# Changing a minibinder against a ribosomal RNA methyltransferase

The target is ribosomal RNA small subunit methyltransferase A from Cyanophyceae: MPRPRKRFAQHWLKSQAVLRQIIAAAKIQGCDRILEIGPGRGVLTRELLAQAQSVVSVELDRDLCKSLRHTFNDQENFTLLELDFLNLDVAAELTEPLPNKVVANIPYNITSPILSKLLGRIDAPAQPVYETVVLLIQKEVADRLVAEPGSKIFNGLSVRSQYLADCELICPVPASAFKPAPKVESAVVRLTPRPYPQPVQNPQWLSTLLKVGFSSRRKMLRNNLKSLVDRDQLSECLNTLNISLQARAEDLSVTQWIALSDSVHPSQV

The starting binder has 70 residues: DARARFERRDRRLVAELRRRHSDRRARRRIEAYARTVQRLFDRWAREAGSPERALAYLAQQFQLFERQLR

Predicted starting complex, target first:
């Protein structure tokens, strides 16, 4: 078995309890086709292959790929792609039928771009759209995905992710669940992509408002948005929505962000 | 009836995408999009709260998807 490479920030999941939680959260049916990102030593891979119709694993590390090919050479339902997942166009490059679920233990240094690729953006939808995404990620990121408005950790990622998917914290994962132990705790999350019940009228405008509205955490929302929206219009809209004029971006719920976006217009420049 | 309305609309939108984009990469993406929408339609109609909201959402998704095809 290949040893962990600390220079690539690799930590190997050793906890069977956490492994069972990941598998249970994915709710795998015999017809499911799983995309796995970063299979590592194949511990999660083995469990996925036992339950799913097929597993496509994407691994960048040549040595791990060599080991995985040897370990799973007799598994007809296993496909290994030796490439950078961030460079894979799943919809255009994988053979039909495409994976419908993602189950992965994500390398911590690439969590944000992987989330963007799996969920898409409010103004640039993911391709394909997955039924279920179960990820083991840093606890800080997991907490942001499920954060409620008004908390210190609620930010642009919280709004974008919760707009695009139902986000659920499955379980915390202590650093001791890995060998070698990482510096931070982890968590298992389940993301279930779906249309927001009342989707925004202009996805591009909402994306712009979020980017600028969260640009300075310490400023009131009105101050962050002054370059985009007339101050009197914004103040009137906030009042109509029963939102404090002193509100910061993190104080608005996803529904309130949508209502704000639908109510205000860009300043003409 | 609602399912049939949505399937007819979806076929029309997909046909428009096929007419506008002929390269191989775009065509594979269009086919993946079409199958995804058909597979997830009933779930999306429930979660959007009505067939009309699902249709509005699909119309918005069509515009966004086409922009990505370039």
């Amino acid at each position: 078995m290949p040893r962990p490479r600390k220079r690539f920030a690799q930590h190997w999941l050793k906890s069977q309890a956490v492994l069972r939680q990941i598998i249970a959260a994915a709710k795998i049916q015999g017809c499911d086709r799983i995309l796995e990102i970063g299979p590592g030593r194949g511990v999660l891979t083995r469990e996925l292959l036992a339950q799913a119709q097929s597993v496509v694993s994407v691994e960048l590390d040549r040595d791990l790929c060599k080991s995985l090919r040897h370990t799973f050479n007799d598994q007809e339902n296993f496909t290994l792609l030796e490439l950078d997942f961030l460079n894979l166009d799943v919809a255009a490059e994988l053979t039909e039928p495409l994976p419908n679920k993602v189950v992965a233990n994500i390398p911590y240094n690439i969590t944000s771009p992987i989330l963007s690729k799996l969920l898409g953006r409010i103004d640039a939808p993911a391709q394909p759209v997955y039924e279920t995404v179960v990820l083991l990620i840093q606890k800080e990121v997991a907490d942001r995905l499920v954060a409620e408005p008004g908390s210190k950790i609620f930010n642009g990622l919280s709004v974008r992710s919760q707009y695009l998917a139902d986000c659920e914290l499955i379980c915390p994962v202590p650093a001791s669940a890995f060998k070698p132990a990482p510096k931070v705790e982890s968590a298992v999350v389940r993301l279930t992509p779906r249309p927001y019940p009342q989707p925004v009228q202009n996805p591009q405008w909402l994306s712009t408002l979020l980017k600028v509205g969260f640009s300075s955490r310490r400023k009131m929302l009105r101050n962050n948005l002054k370059s985009l929206v007339d101050r009197d219009q914004l103040s009137e809209c906030l009042n109509t929505l029963n939102i404090s004029l002193q509100a910061r971006a993190e104080d608005l719920s996803v529904t309130q962000w949508i209502a704000l976006s639908d109510s205000v217009h860009p300043s003409q420049v | 009836d609602a399912r049939a309305r949505f399937e007819r609309r979806d076929r029309r939108l997909v046909a428009e995408l096929r007419r506008r984009h002929s390269d191989r990469r775009a065509r594979r993406r269009i086919e993946a999009y079409a199958r995804t929408v058909q597979r997830l339609f009933d779930r999306w109609a429930r979660e959007a709260g009505s067939p009309e909201r699902a249709l509005a959402y699909l119309a918005q998704q069509f515009q966004l998807f086409e922009r990505q095809l370039r």

The site combines an acidic patch (target D89, E93 and E96), a loop around P125 and Q127, and a proline-rich stretch from P193 to P203. The binder meets it with helices 2 and 3. All structures and binding effects here are computed, not measured. Each mutant is built on, and compared with, the best design so far.

## E16A

Binder E16, in helix 1, has no steady target contact. Is there any binding benefit from E16A?

Prediction: Yes, a benefit, and E16A is kept. Alanine makes no steady contact either, so the interface offers no explanation, though alanine's preference for helices may help.

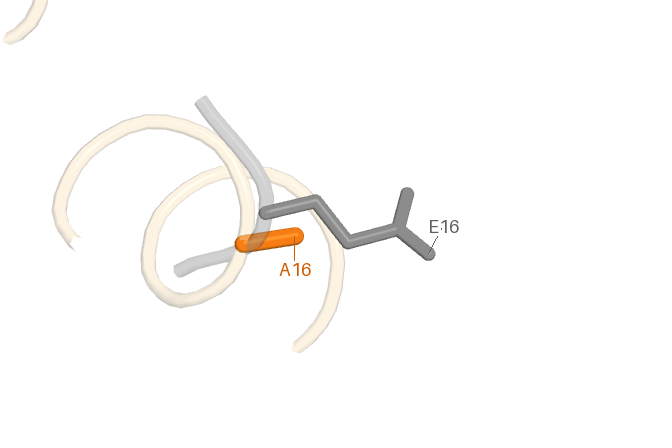
E16A, with no target residue close enough to draw; close-ups show old side chains in gray, new ones in orange and target residues in blue. Throughout, dashed lines are the polar contacts of just the one model drawn; the text counts only contacts that most of the models share.

## R39Y

Binder R39, in helix 2, forms a salt bridge with target E131 but lies near the like-charged target R33. What would you expect from R39Y?

Prediction: Expect weaker binding, so R39 stays. Tyrosine rests against E131 but cannot pair with its charge, and binder R43, W44 and Q68 lose contacts. These losses probably outweigh any relief from repulsion.

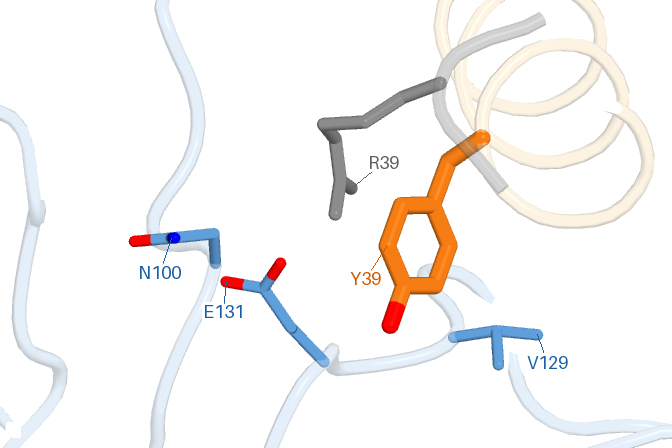
R39Y with target N100, V129 and E131.

## R25H+L64I+R67Q

Binder R25 pairs with target D89 and E93 and touches A92. In helix 3, L64 sits against target D123, P125 and P203, while R67 grazes Q204. Do these changes strengthen binding?

Prediction: No, binding gets much weaker, and the mutant is dropped. No reliable pose emerges, so no single change can be blamed.

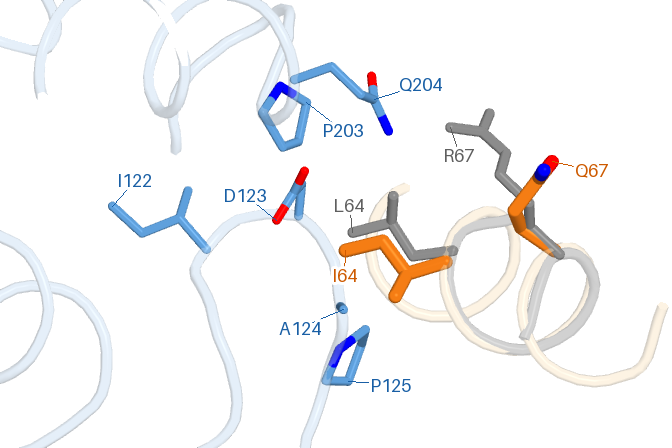
L64I and R67Q, overlaid on the earlier pose, with target I122 to P125, P203 and Q204.

## A32R+T36A+Q68A

Binder A32 touches target A91, and T36 touches V129. Binder Q68 lies against A124 and hydrogen-bonds to Q127 and the P125 backbone. Rate this mutant as positive, negative or null for affinity.

Prediction: Negative, most likely, and it is set aside. R32 gains a salt bridge with target E96 and backbone hydrogen bonds to A91 and L94. However, both new alanines only skim the target, and binder R25 and R28 lose contacts, which may cancel the gain.

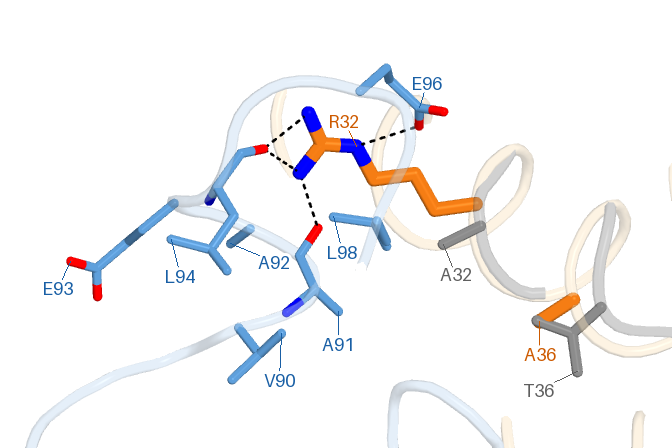
A32R and T36A with target V90 to L94, E96 and L98.

## A48L

Binder A48, in helix 2, has no steady target contact. Is binding worse or better with A48L?

Prediction: Much better, and A48L is carried forward. Leucine reaches target P195, P197 and P199. Covering these nonpolar rings probably more than repays the contacts that binder R43 and Q61 lose.

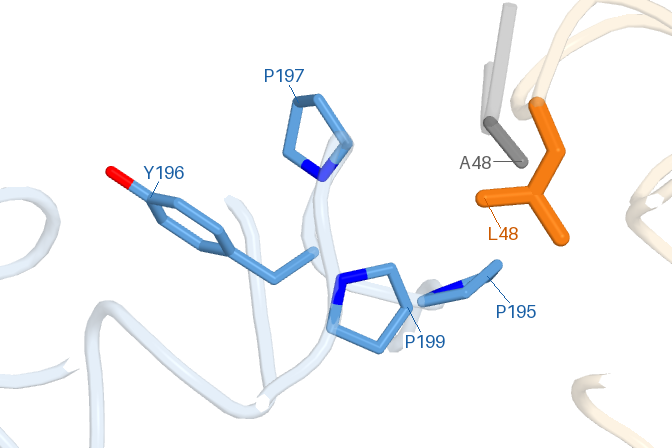
A48L with target P195, Y196, P197 and P199.

## R29Y+A32L+R67Y

Binder R29 forms a salt bridge with target D89, A32 touches A91, and R67 brushes Q204. Is there any benefit from these larger nonpolar or aromatic groups?

Prediction: None. They are a liability and are discarded. The binder shifts: Y29 meets target E96 and P97, L32 meets C31, R33, Q53 and P97, and Y67 finds no steady partner. Binder R25 and position 29 both give up their salt bridges, a plausible cost.

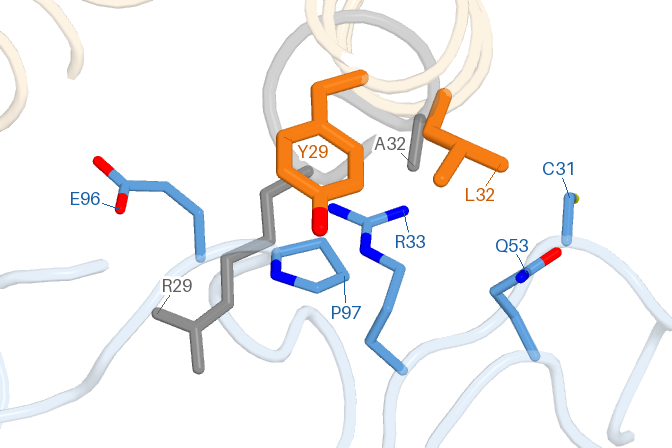
A32L and R29Y, with the old binder overlaid on the new pose, near target C31, R33, Q53, E96 and P97.

## R24P+R25H+W44Y

In helix 2, binder R24 has no steady contact, R25 pairs with target D89 and E93, and W44 lies on P195. What would you expect from this mutant?

Prediction: Expect stronger binding, probably, and all three changes are kept. H25 hydrogen-bonds to target D89 and packs against it and A92. Y44 still covers P195, and P24 makes no steady contact. Binder R29 gains a backbone hydrogen bond with target Q127, though R39 loses its salt bridge. The credit cannot be divided among the changes.

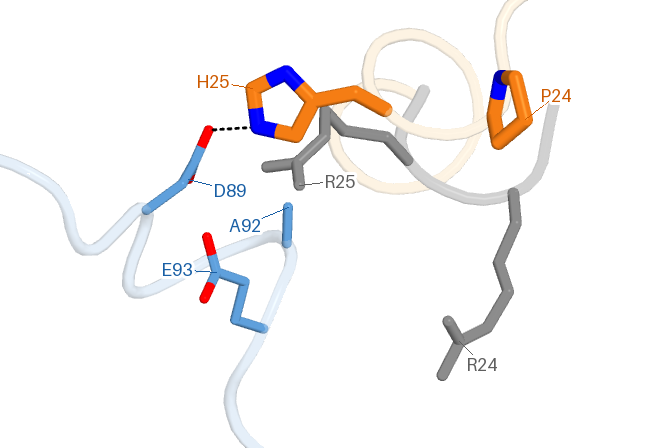
R25H and R24P with target D89, A92 and E93.

## H25R+L55R+F65L

Binder H25 hydrogen-bonds to target D89. In helix 3, L55 has no steady contact and F65 rests on target Q127. Does this mutant strengthen binding?

Prediction: No, binding gets far weaker, and the changes are dropped. R25 regains its salt bridges, but neither R55 nor L65 holds a contact. Binder Q60 and Q68 lose hydrogen bonds to the target backbone, suggesting that helix 3 loosens.

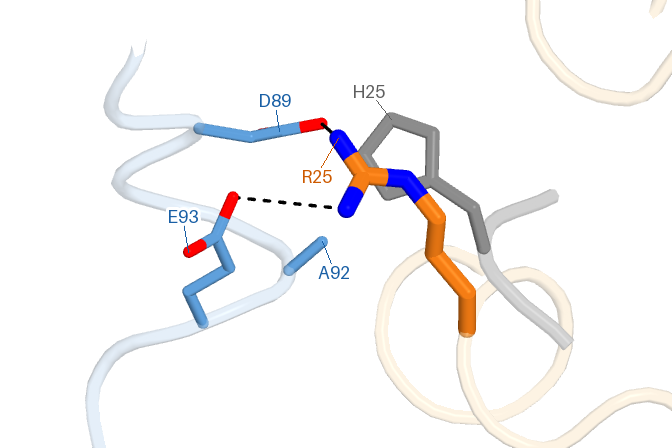
H25R with target D89, A92 and E93.

## H25F+Y33F+Q61R

Binder H25 meets target D89 and A92, while Y33 and Q61 only graze Q127 and P125, respectively. Rate these changes for affinity.

Prediction: Strongly negative, so none is kept. F33 packs against target Q127 and R61 hydrogen-bonds to the A126 backbone. But F25 cannot hydrogen-bond to D89 and loses steady contact, while binder R29 and Q68 lose their bonds to Q127 and P125. Any of these losses may contribute.

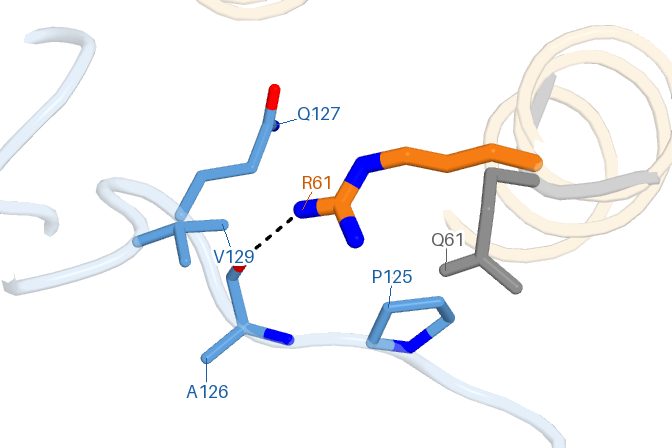
Q61R with target P125, A126, Q127 and V129.

## R28K+R35K+Q60F

Binder R28 hydrogen-bonds to the target A92 backbone, and R35 pairs with E96. Binder Q60 bonds to the backbone of V200 and Q201. Is binding worse or better with this mutant?

Prediction: Much worse, with no trustworthy pose, and it is abandoned. Lysine keeps the charge but offers fewer hydrogen bonds, and phenylalanine cannot replace glutamine's amide. Either could matter.

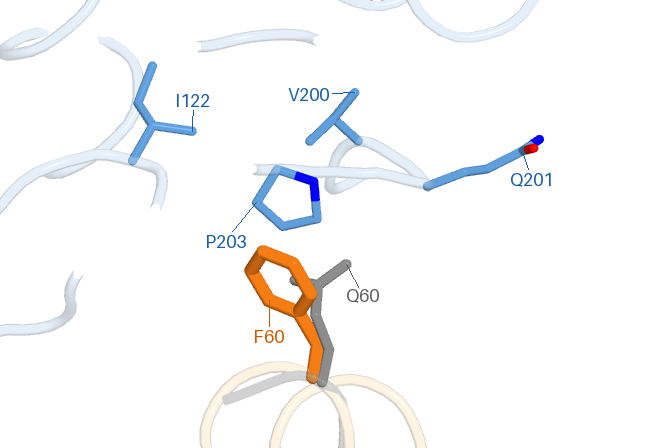
Q60F, overlaid on the earlier pose, with target I122, V200, Q201 and P203.

## F65L

Binder F65 lays its ring against target Q127. Is there any benefit from F65L alone?

Prediction: None. It is a large liability, so F65 stays. Leucine hardly reaches Q127, and binder R29 and Q68 lose their hydrogen bonds to that loop. The broad ring probably helps seat the binder, and its removal could account for the H25R+L55R+F65L result.

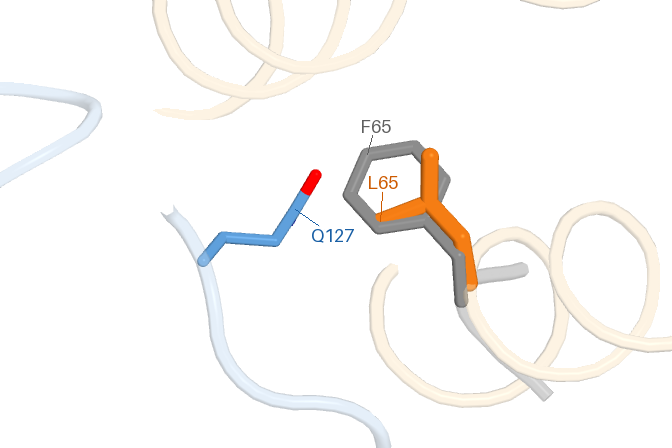
F65L with target Q127.

## L64V+R67S+Q68N

Binder L64 sits against target D123, P125 and P203, R67 skims Q204, and Q68 bonds to the P125 backbone. What would you expect from shortening all three?

Prediction: Expect far weaker binding, so the longer residues stay. No dependable pose is found. The short side chains may simply fall short of their partners.

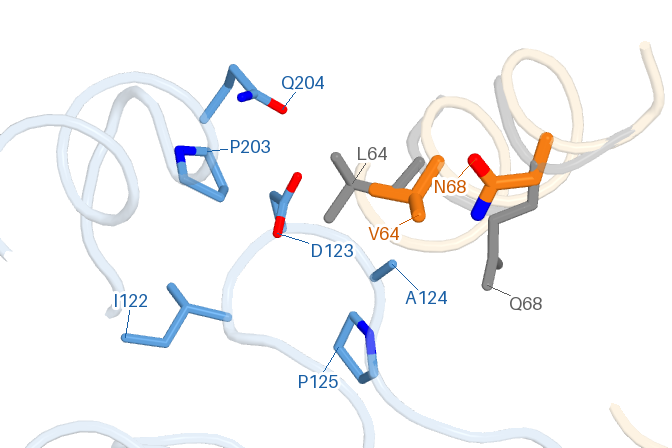
L64V and Q68N with target I122 to P125, P203 and Q204.

## E66A

Binder E66, in helix 3, has no steady target contact. Does E66A strengthen binding?

Prediction: No, binding stays about the same, and the change is not kept. Alanine also has no steady partner, consistent with a position outside the interface.

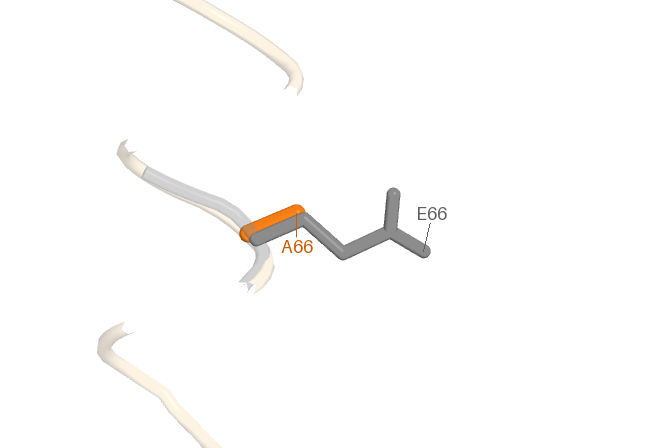
E66A, with no target residue close enough to draw.

## Q60M+F65T+Q68A

Binder Q60 and Q68 hydrogen-bond to the target backbone, at V200 and Q201 and at P125, and F65 rests on Q127. Rate this mutant for affinity.

Prediction: Strongly negative, most likely, and it is dropped. The binder takes a different pose, with M60 on target Q127 and no steady contact for T65 or A68. Losing the ring and the amides together probably unseats helix 3.

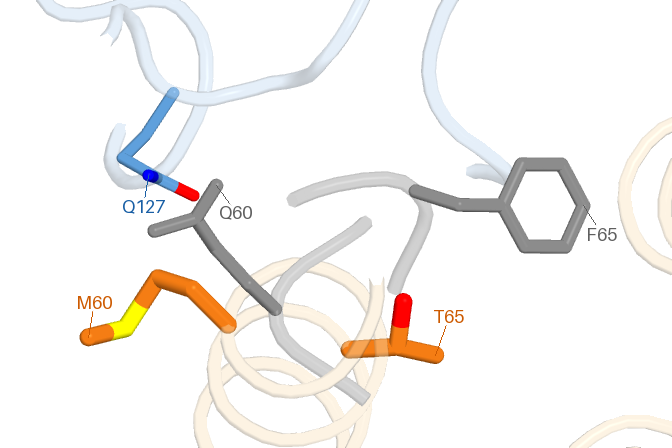
Q60M and F65T, with the old binder overlaid on the new pose, near target Q127.

## L64I

Binder L64 fits against target D123, P125 and P203. Is binding worse or better with its isomer, isoleucine?

Prediction: Far worse, so L64 stays. I64 touches the same residues, yet binder R29 and Q68 lose their hydrogen bonds to Q127 and P125. Branching nearer the backbone may disturb the fit, which could also explain the earlier mutants containing L64I or L64V.

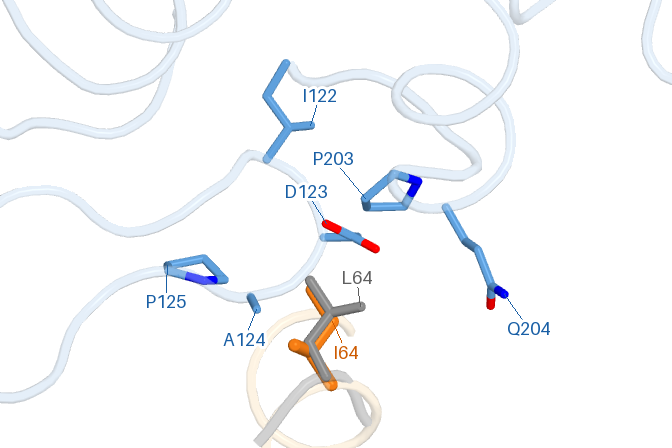
L64I with target I122 to P125, P203 and Q204.

## R43Q+Y44W+Q60R

Binder R43 hydrogen-bonds to the backbone of target Y130 and P193, Y44 covers P195, and Q60 bonds to V200 and Q201. Is there any benefit from this mutant?

Prediction: None. It is a serious liability, has no reliable pose and is discarded. Earlier designs accommodate W44, so suspicion falls on R43Q and Q60R, though neither is tested alone.

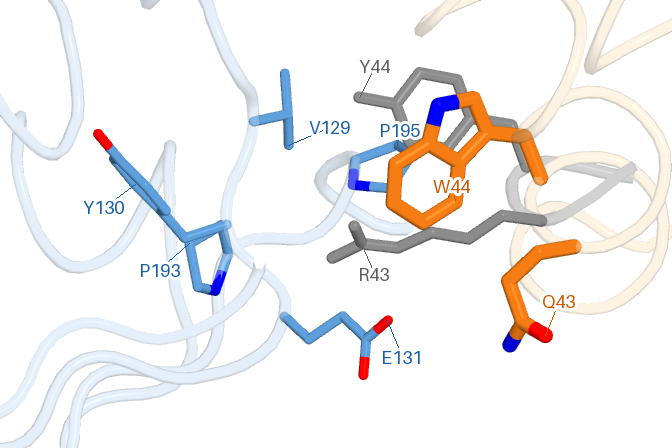
Y44W and R43Q, overlaid on the earlier pose, with target V129, Y130, E131, P193 and P195.

## The resulting design

The best design overall carries E16A+R24P+R25H+W44Y+A48L: DARARFERRDRRLVAALRRRHSDPHARRRIEAYARTVQRLFDRYARELGSPERALAYLAQQFQLFERQLR

It is predicted to bind far better than the starting design, with a confidently modelled interface.

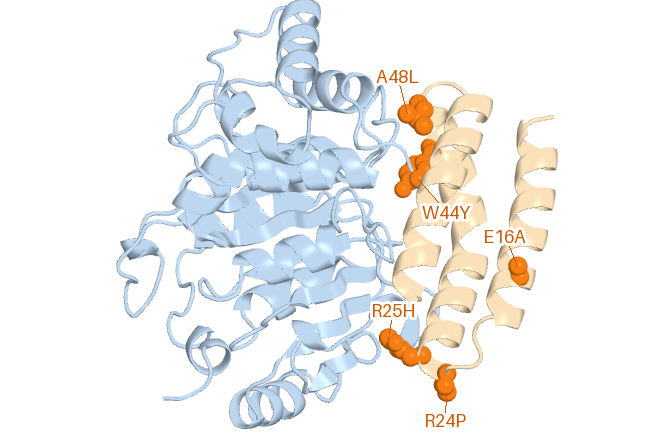
The final complex, with the target pale blue, the binder pale orange and changed side chains as orange spheres.

## What this target wants

The predictions favor nonpolar cover for target P195, P197 and P199. Leucine at binder position 48 gives the clearest single gain, alongside aromatic residues at 44 and 57.

In helix 3, they favor leucine at 64 and phenylalanine at 65, where even conservative substitutes cost heavily. Glutamines at 60 and 68 and arginine at 43 hydrogen-bond to the target backbone and look worth keeping, though they are only changed in groups.

Near the acidic patch, the favored design has histidine at 25 and arginines at 28, 29 and 35, and arginine is preferred to tyrosine at 39. The predictions argue against shortening the helix 3 contact residues, placing isoleucine or valine at 64, or gaining new contacts at the expense of existing hydrogen bonds to the loop around target P125.